# Side-chain replacements in a nanobody against a Myxococcales muconolactone isomerase domain-containing protein

The target is a muconolactone isomerase domain-containing protein from a Myxococcales bacterium.

Target sequence: MRFLVISRQKPGLNDTQKQGLYQAVTAFHTNPGAVKVEADYALADRSGSYSVVDVPDRATLDAKMAAFAPFVTTEVLEVMPAAQG

Starting nanobody, numbered sequentially along the chain: QVQLQESGGGLVQAGDSLRLSCAASGRTDSIKPMGWFRQAPGKEREFVAGIVVSYGLTHYADFVKGRFTISRDNVKNTVYLQMNSLKPEDTAVYYCAAIAGVRDDGYNKPFIYWGQGTQVTVSS

The two are predicted to dock like this:
Amino acid sequence: MRFLVISRQKPGLNDTQKQGLYQAVTAFHTNPGAVKVEADYALADRSGSYSVVDVPDRATLDAKMAAFAPFVTTEVLEVMPAAQG
Amino acid sequence: QVQLQESGGGLVQAGDSLRLSCAASGRTDSIKPMGWFRQAPGKEREFVAGIVVSYGLTHYADFVKGRFTISRDNVKNTVYLQMNSLKPEDTAVYYCAAIAGVRDDGYNKPFIYWGQGTQVTVSS
């Protein structure tokens, strides 16, 4: 299953929360598990990320995204190739 | 393939400053965590500082105590470590590191890429 994941840093994070987000990002890149990142962009204003991921199921994505929930707001959209769209 | 090349090391006196540079080339992404580690003779390699471009985040080891600053130029894919108020205890080989996913092999296996290291020697 393929998803577009848009994540933005919540407003008003203190330094401890920002360190928690740093740790969540580094932990994900160290061990993404069954999440295959097909595209990964930082927003130009550094407020967040825009990613396309391929995963076995939604539950796999949700489990990996749970570590981010205290720090970011996330929009997740199921997507497909627009080959003949 | 990511290649990392450090520069800017040298011999300085206690209290001096140095700026280390790490140029990344090859298949680089703007979102990958990058950072600096160091290794003194006979010791294990230890984390110094890290940077994540998404969310604008940095992290420092406790021994840094505000003396070092990490920054990144995403256009040049270069990471810097500004080291101020250097102490003899900072003497080490400093390594640049990057984590990069590999999309083409069907698995997102994290890779830790290391530079060759640059020697920093701080005399009293």

All structures and binding outcomes described here are computed predictions, not laboratory measurements.

## 1. Binder positions 50 and 57

With leucine in place of Gly50 and isoleucine in place of Leu57, both in CDR2, the nanobody is predicted to bind far worse. Originally, Gly50 grazes target Tyr22, while Leu57 rests against the helical target residues Lys18, Leu21 and Tyr22. The variant has no reliable pose, so either added bulk or altered branching could be responsible.

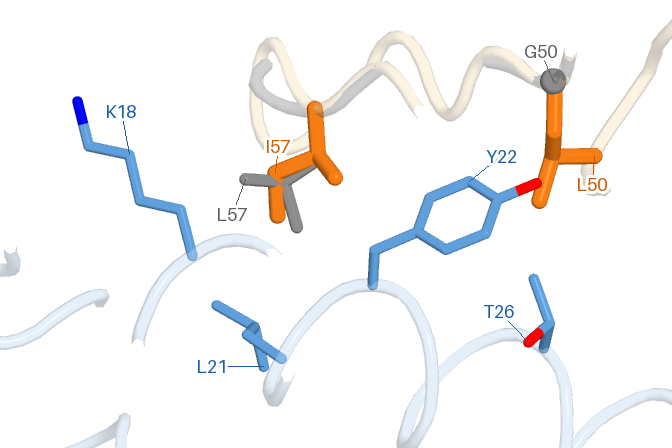
Leu50 and Ile57, laid onto the earlier pose near target Lys18, Leu21, Tyr22 and Thr26, with old side chains gray, new ones orange and target residues blue. The close-ups each come from a single predicted structure, whose polar contacts are dashed; the text follows the consensus of the predictions, so the two can differ.

## 2. Binder positions 31 and 55

Asparagine in place of Ile31 and glutamine in place of Tyr55 make the design far less likely to bind, by the model. Ile31 has no steady contact, but Tyr55 touches a broad target patch including Gln9, Leu21, Val25 and Val72. Polar glutamine may suit this partly hydrophobic surface poorly, though no dependable pose emerges.

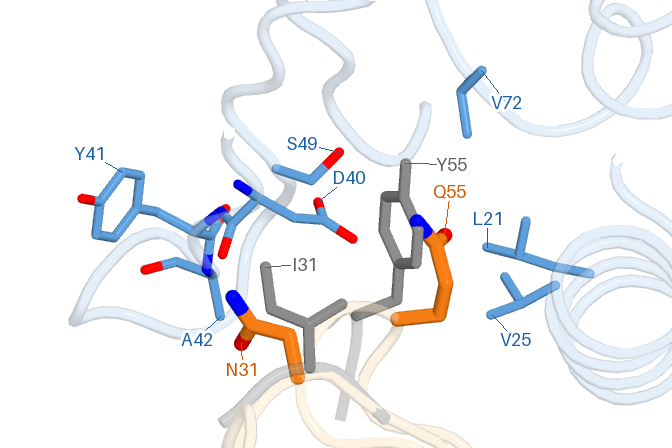
Asn31 and Gln55, laid onto the earlier pose near target Leu21, Val25 and Asp40.

## 3. Binder positions 106 and 108

Histidine in place of Gly106 and glycine in place of Asn108, in CDR3, leave predicted binding about the same. His106 finds no lasting partner, and Gly108 gives up asparagine's hydrogen bond to the target Val37 backbone and most of its packing. Those contacts appear dispensable.

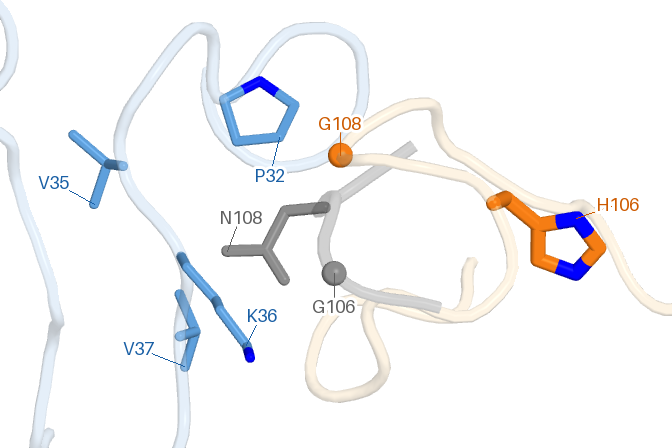
His106 and Gly108 with target Pro32, Lys36 and Val37.

## 4. Binder positions 30 and 50

This round puts asparagine in place of both Ser30 and Gly50, and the design is predicted to bind worse. Position 30 makes no steady contact before or after. Asn50 gains packing and a hydrogen bond with target Tyr22, so the contacts do not explain the decline.

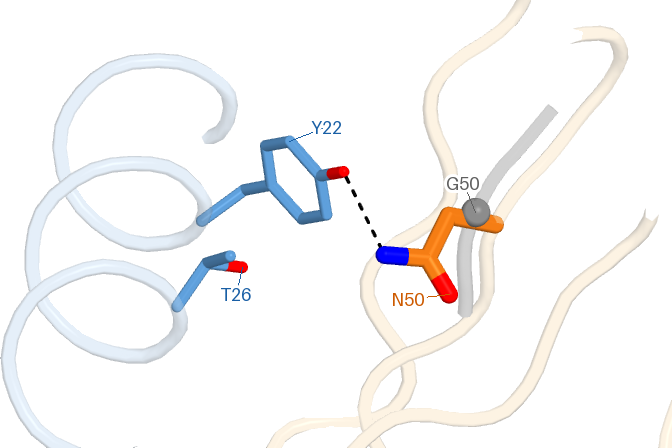
Asn50 with target Tyr22 and Thr26.

## 5. Binder positions 57 and 108

Serine in place of both Leu57 and Asn108 yields a nanobody predicted to bind far worse, with no trustworthy pose. Since round 3 tolerates losing Asn108, suspicion falls on Ser57, probably too small and polar to cover target Leu21 and Tyr22.

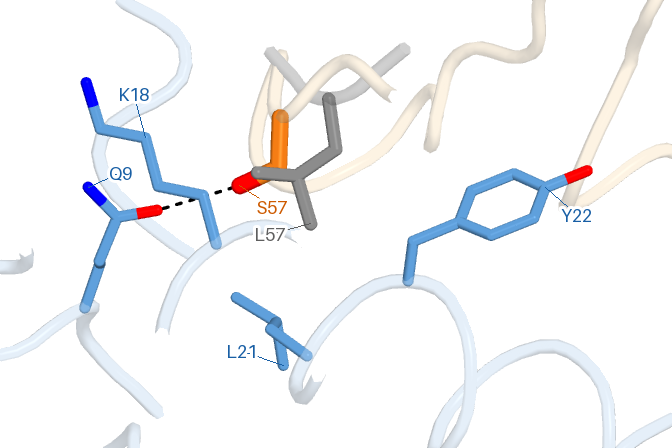
Ser57 with target Lys18, Leu21 and Tyr22.

## 6. Binder positions 52 and 108

With isoleucine in place of Val52 and tyrosine in place of Asn108, the model finds binding about as likely as before. Ile52 meets target Tyr22 and Val25, as valine does. Tyr108 lies against the target strand at Val37 and Glu38, forming a backbone-to-backbone hydrogen bond with Val37. Neither replacement is kept.

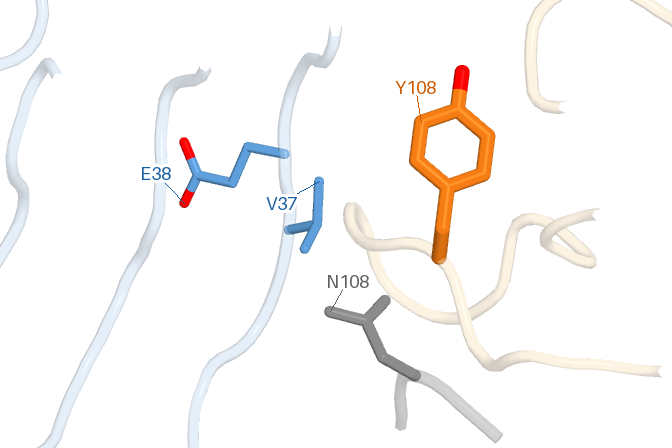
Tyr108 with target Val37 and Glu38, the old binder laid onto the new pose.

## 7. Binder positions 31 and 57

Predicted binding is far worse with histidine in place of Ile31 and glutamate in place of Leu57. The model cannot place this variant confidently. Although target Lys18 could attract glutamate, a charge plausibly fits badly where leucine covers target Leu21 and Tyr22.

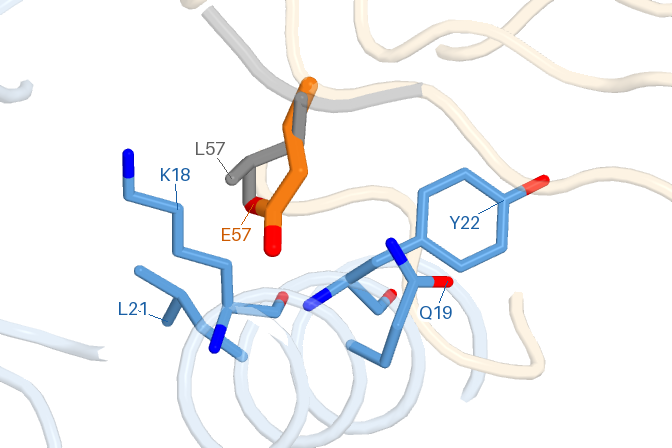
Glu57, laid onto the earlier pose near target Lys18, Leu21 and Tyr22.

## 8. Binder positions 30 and 57

Threonine in place of Ser30, with phenylalanine in place of Leu57, leaves the nanobody far less likely to bind, by the model. No reliable pose results. Ser30 has no steady contact to lose, suggesting that the ring fits the target helix less well than leucine.

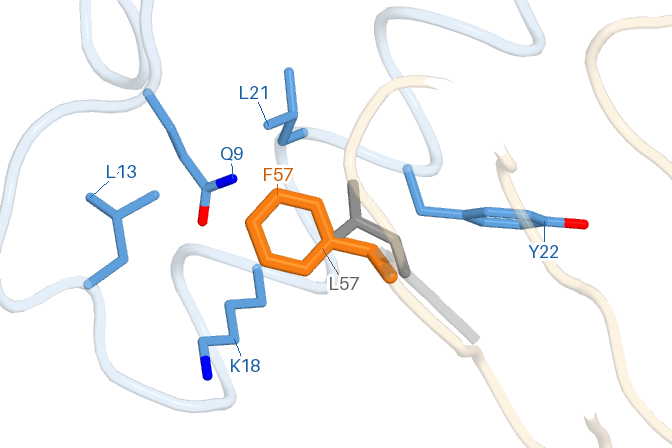
Phe57 with target Leu13, Lys18, Leu21 and Tyr22.

## 9. Binder positions 31 and 57

Valine in place of Ile31 accompanies phenylalanine in place of Leu57, and the design is predicted to bind far worse. Its pose is again uncertain. A shared result with two different mild partners implicates Phe57: hydrophobicity alone seems insufficient here.

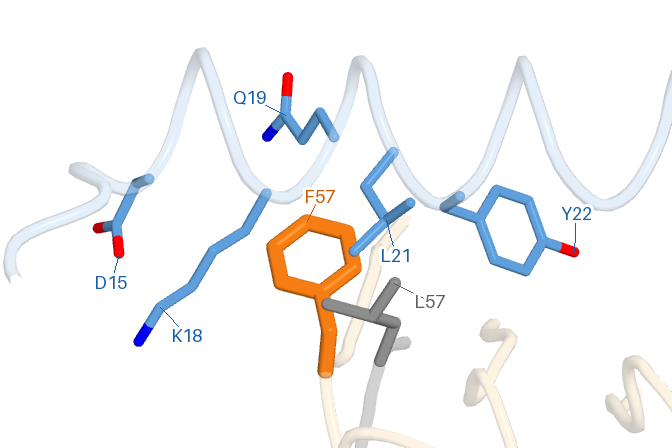
Phe57 with target Lys18, Gln19, Leu21 and Tyr22.

## 10. Binder positions 50 and 52

Given valine in place of Gly50 and isoleucine in place of Val52, the nanobody is far less likely to bind, by the model. No dependable pose emerges. Ile52 is tolerated in round 6, which points to Val50, perhaps through crowding near target Tyr22.

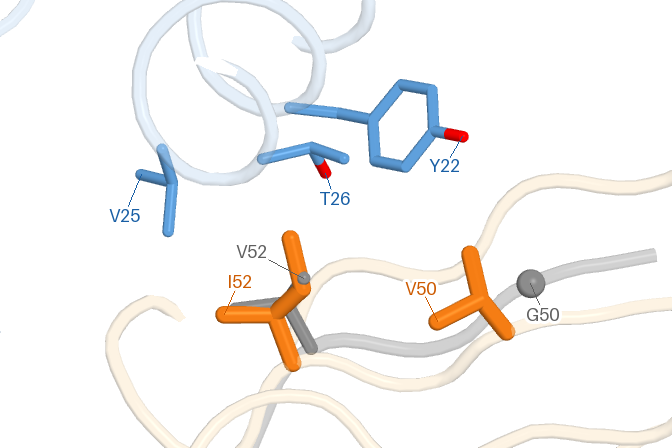
Val50 and Ile52 with target Tyr22, Val25 and Thr26.

## 11. Binder positions 50 and 108

The variant with methionine in place of both Gly50 and Asn108 is predicted to bind far worse. It too lacks a convincing pose. Position 108 has accepted both glycine and tyrosine, so the likelier cause is a side chain, even a flexible one, at position 50.

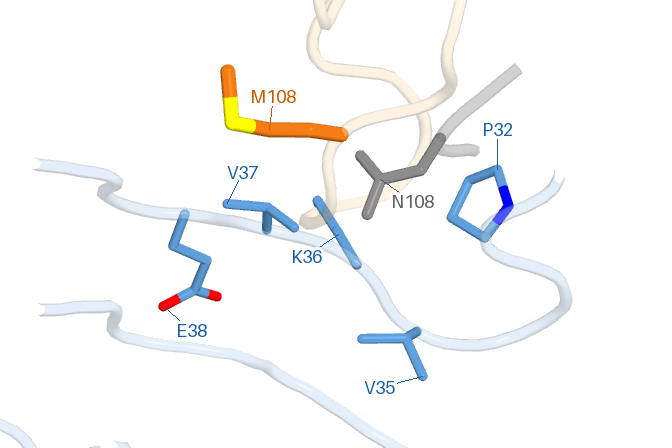
Met108, laid onto the earlier pose near target Pro32, Lys36 and Val37.

## 12. Binder positions 31 and 103

Threonine in place of Ile31 and histidine in place of Arg103 bring no clear change in predicted binding. Thr31 newly reaches target Asp40, Tyr41 and Ala42, hydrogen-bonding to Asp40, while His103 loses arginine's contact with target Glu38. Gain and loss may cancel.

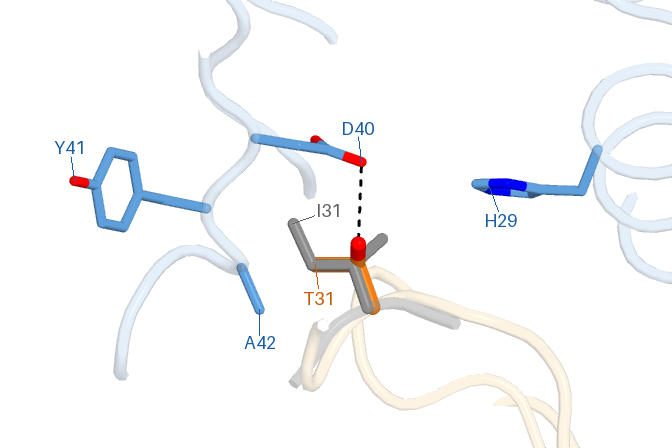
Thr31 with target Asp40, Tyr41 and Ala42.

## 13. Binder positions 57 and 110

With isoleucine in place of Leu57 and leucine in place of Pro110, the design is predicted to bind far worse. Ile57 retains leucine's three partners, but binder Thr58 loses its backbone hydrogen bond to target Gln19. Leu110 meets target His29, whereas proline sits against target Thr30 and Pro32. Either disturbance could matter, and the starting nanobody remains the working design.

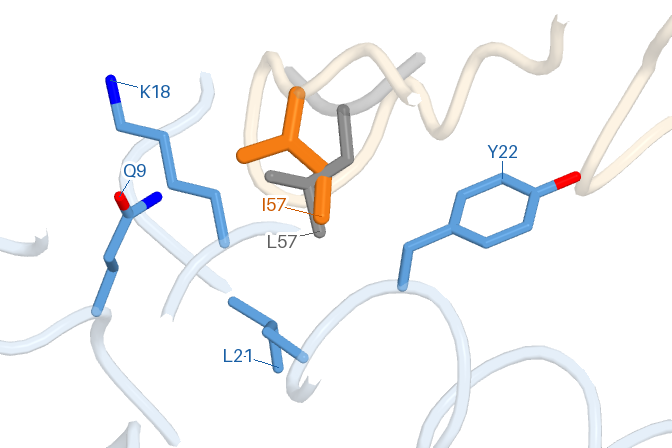
Ile57 with target Lys18, Leu21 and Tyr22.

## 14. Binder positions 52 and 101

Isoleucine in place of Val52 and tryptophan in place of Gly101 make the nanobody more likely to bind, by the model. Ile52 keeps valine's partners. Where glycine has no steady contact, Trp101 spreads across target Phe28, His29, Pro32 and Val37 and hydrogen-bonds to the His29 backbone. Its large ring plausibly drives the gain by covering this mostly nonpolar patch, although it is not tested alone. Both replacements enter the working design.

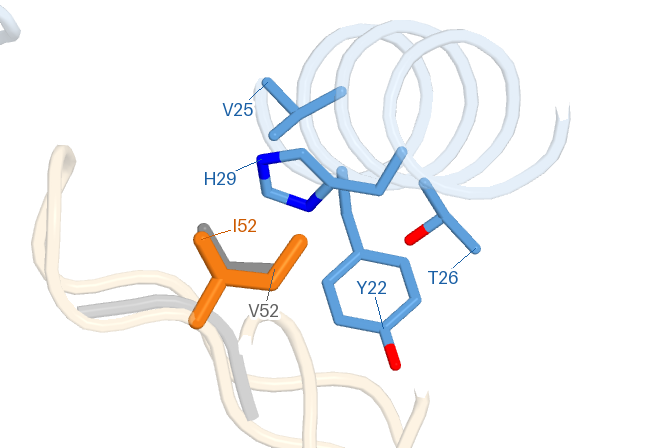
Ile52 with target Tyr22, Val25, Thr26 and His29.

## 15. Binder positions 108 and 110

The design is predicted to bind about as well with phenylalanine in place of Asn108 and threonine in place of Pro110. Phe108 extends along target Val37 to Ala39. Thr110 still touches target Thr30 and trades target Pro32 for a hydrogen bond to the target His29 backbone. Proline therefore seems replaceable, but the working design stands.

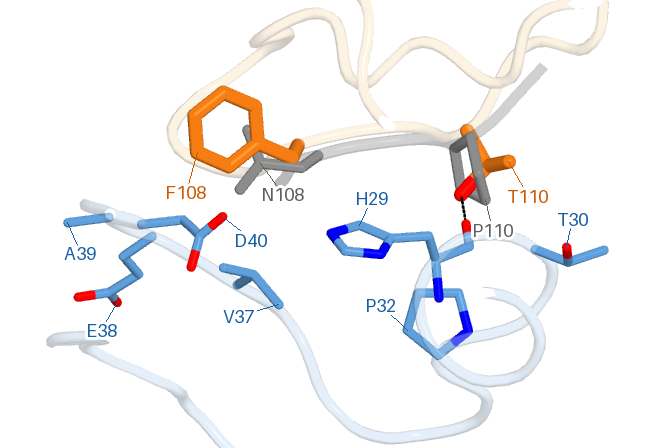
Phe108 and Thr110 with target His29, Thr30 and Val37 to Ala39, the old binder laid onto the new pose.

## 16. Binder positions 101 and 105

Threonine in place of Trp101 and tyrosine in place of Asp105 give a design predicted to bind worse. Thr101 only brushes target His29, abandoning the patch tryptophan covers, and Tyr105 loses a marginal contact with target Lys36. This supports the inferred value of the large ring at position 101.

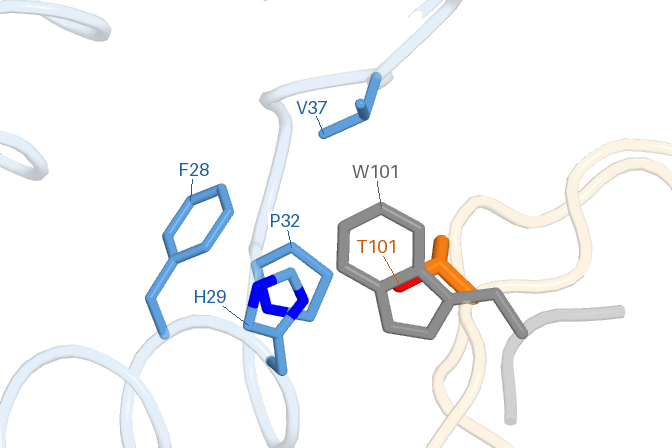
Thr101 with target Phe28, His29, Pro32 and Val37.

## 17. Binder positions 33 and 99

With asparagine in place of Pro33 in CDR1 and leucine in place of Ile99 in CDR3, the nanobody is predicted to bind better. Proline simply leans on target His29, whereas asparagine's amide hydrogen-bonds to both target Thr26 and His29. Leu99 settles against target His29 and Thr30, which isoleucine only skims. Either may help on this polar stretch of helix, and both are carried forward.

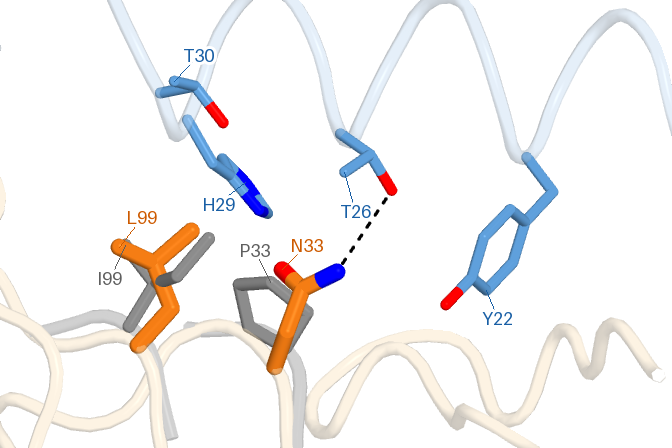
Asn33 and Leu99 with target Thr26, His29 and Thr30.

## 18. Binder positions 50 and 59

Arginine in place of Gly50 and phenylalanine in place of His59 leave the design less likely to bind, by the model. Arg50 gains a hydrogen bond to target Tyr22, but Phe59 cannot reproduce histidine's bonds to target Gln19 and Gln23. Binder Asn33 also loses both its bonds. These polar losses may outweigh the gain.

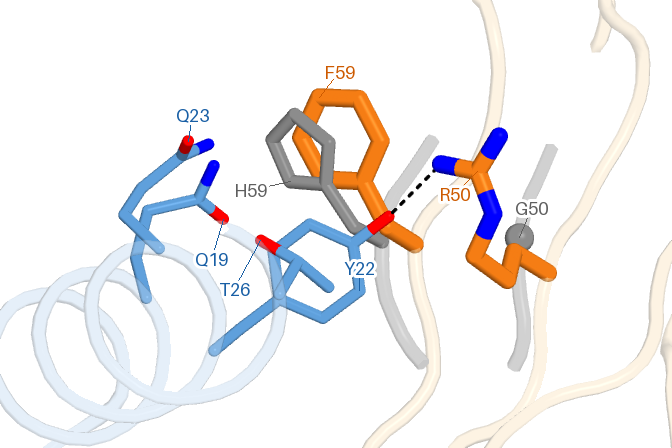
Arg50 and Phe59 with target Gln19, Tyr22 and Gln23.

## 19. Binder positions 55 and 108

This round puts leucine in place of Tyr55 and tyrosine in place of Asn108, and the nanobody is predicted to bind better. Tyr55 rests on target Val25, Ala42 and Ser49, while Leu55 only lightly touches target Gln9, Leu21, Val25 and Arg46. Tyr108 adds packing along target Val37 to Ala39 and pairs its backbone with Val37. Because aromatics at 108 bring no net gain in rounds 6 and 15, the contacts leave the credit unsettled. Both replacements are kept.

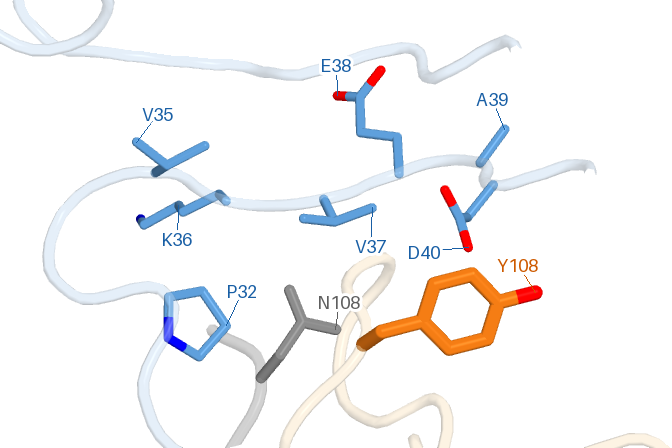
Tyr108 with target Lys36, Val37, Glu38 and Ala39.

## What the predictions favor

The best design overall comes from round 19 and carries Asn33, Ile52, Leu55, Leu99, Trp101 and Tyr108. It has a confidently modelled interface and is predicted to bind far better than the starting nanobody.

Final sequence: QVQLQESGGGLVQAGDSLRLSCAASGRTDSIKNMGWFRQAPGKEREFVAGIIVSLGLTHYADFVKGRFTISRDNVKNTVYLQMNSLKPEDTAVYYCAALAWVRDDGYYKPFIYWGQGTQVTVSS

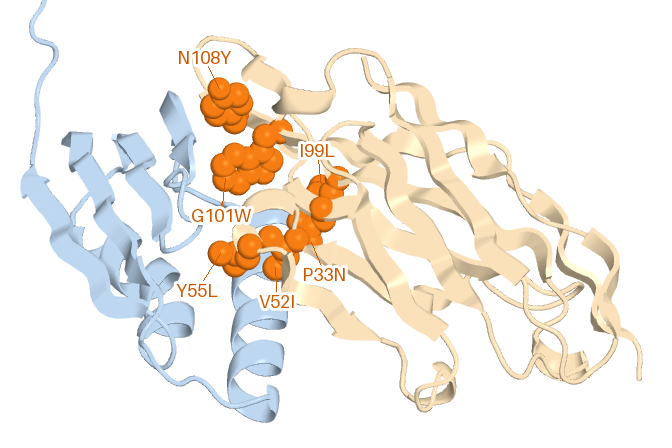
The final complex, with the target pale blue, the binder pale orange and side chains differing from the start as orange spheres.

Along the target's helical surface from Lys18 to Val25, the predictions favor leucine at binder position 57, valine or isoleucine at 52, and a hydrogen-bonding histidine at 59. Near target Thr26 to Pro32, they favor asparagine at 33 paired with leucine at 99, and a large tryptophan at 101 that also reaches target Val37. Binder position 108 tolerates varied side chains, with aromatics lying along the target strand. Position 55 accepts tyrosine or leucine, and 110 proline or threonine.

The predictions argue most consistently against enlarging binder Gly50 or replacing Leu57, even with isoleucine, although every such variant carries a second replacement. They also caution against glutamine at 55, leucine at 110, phenylalanine at 59 and shrinking Trp101.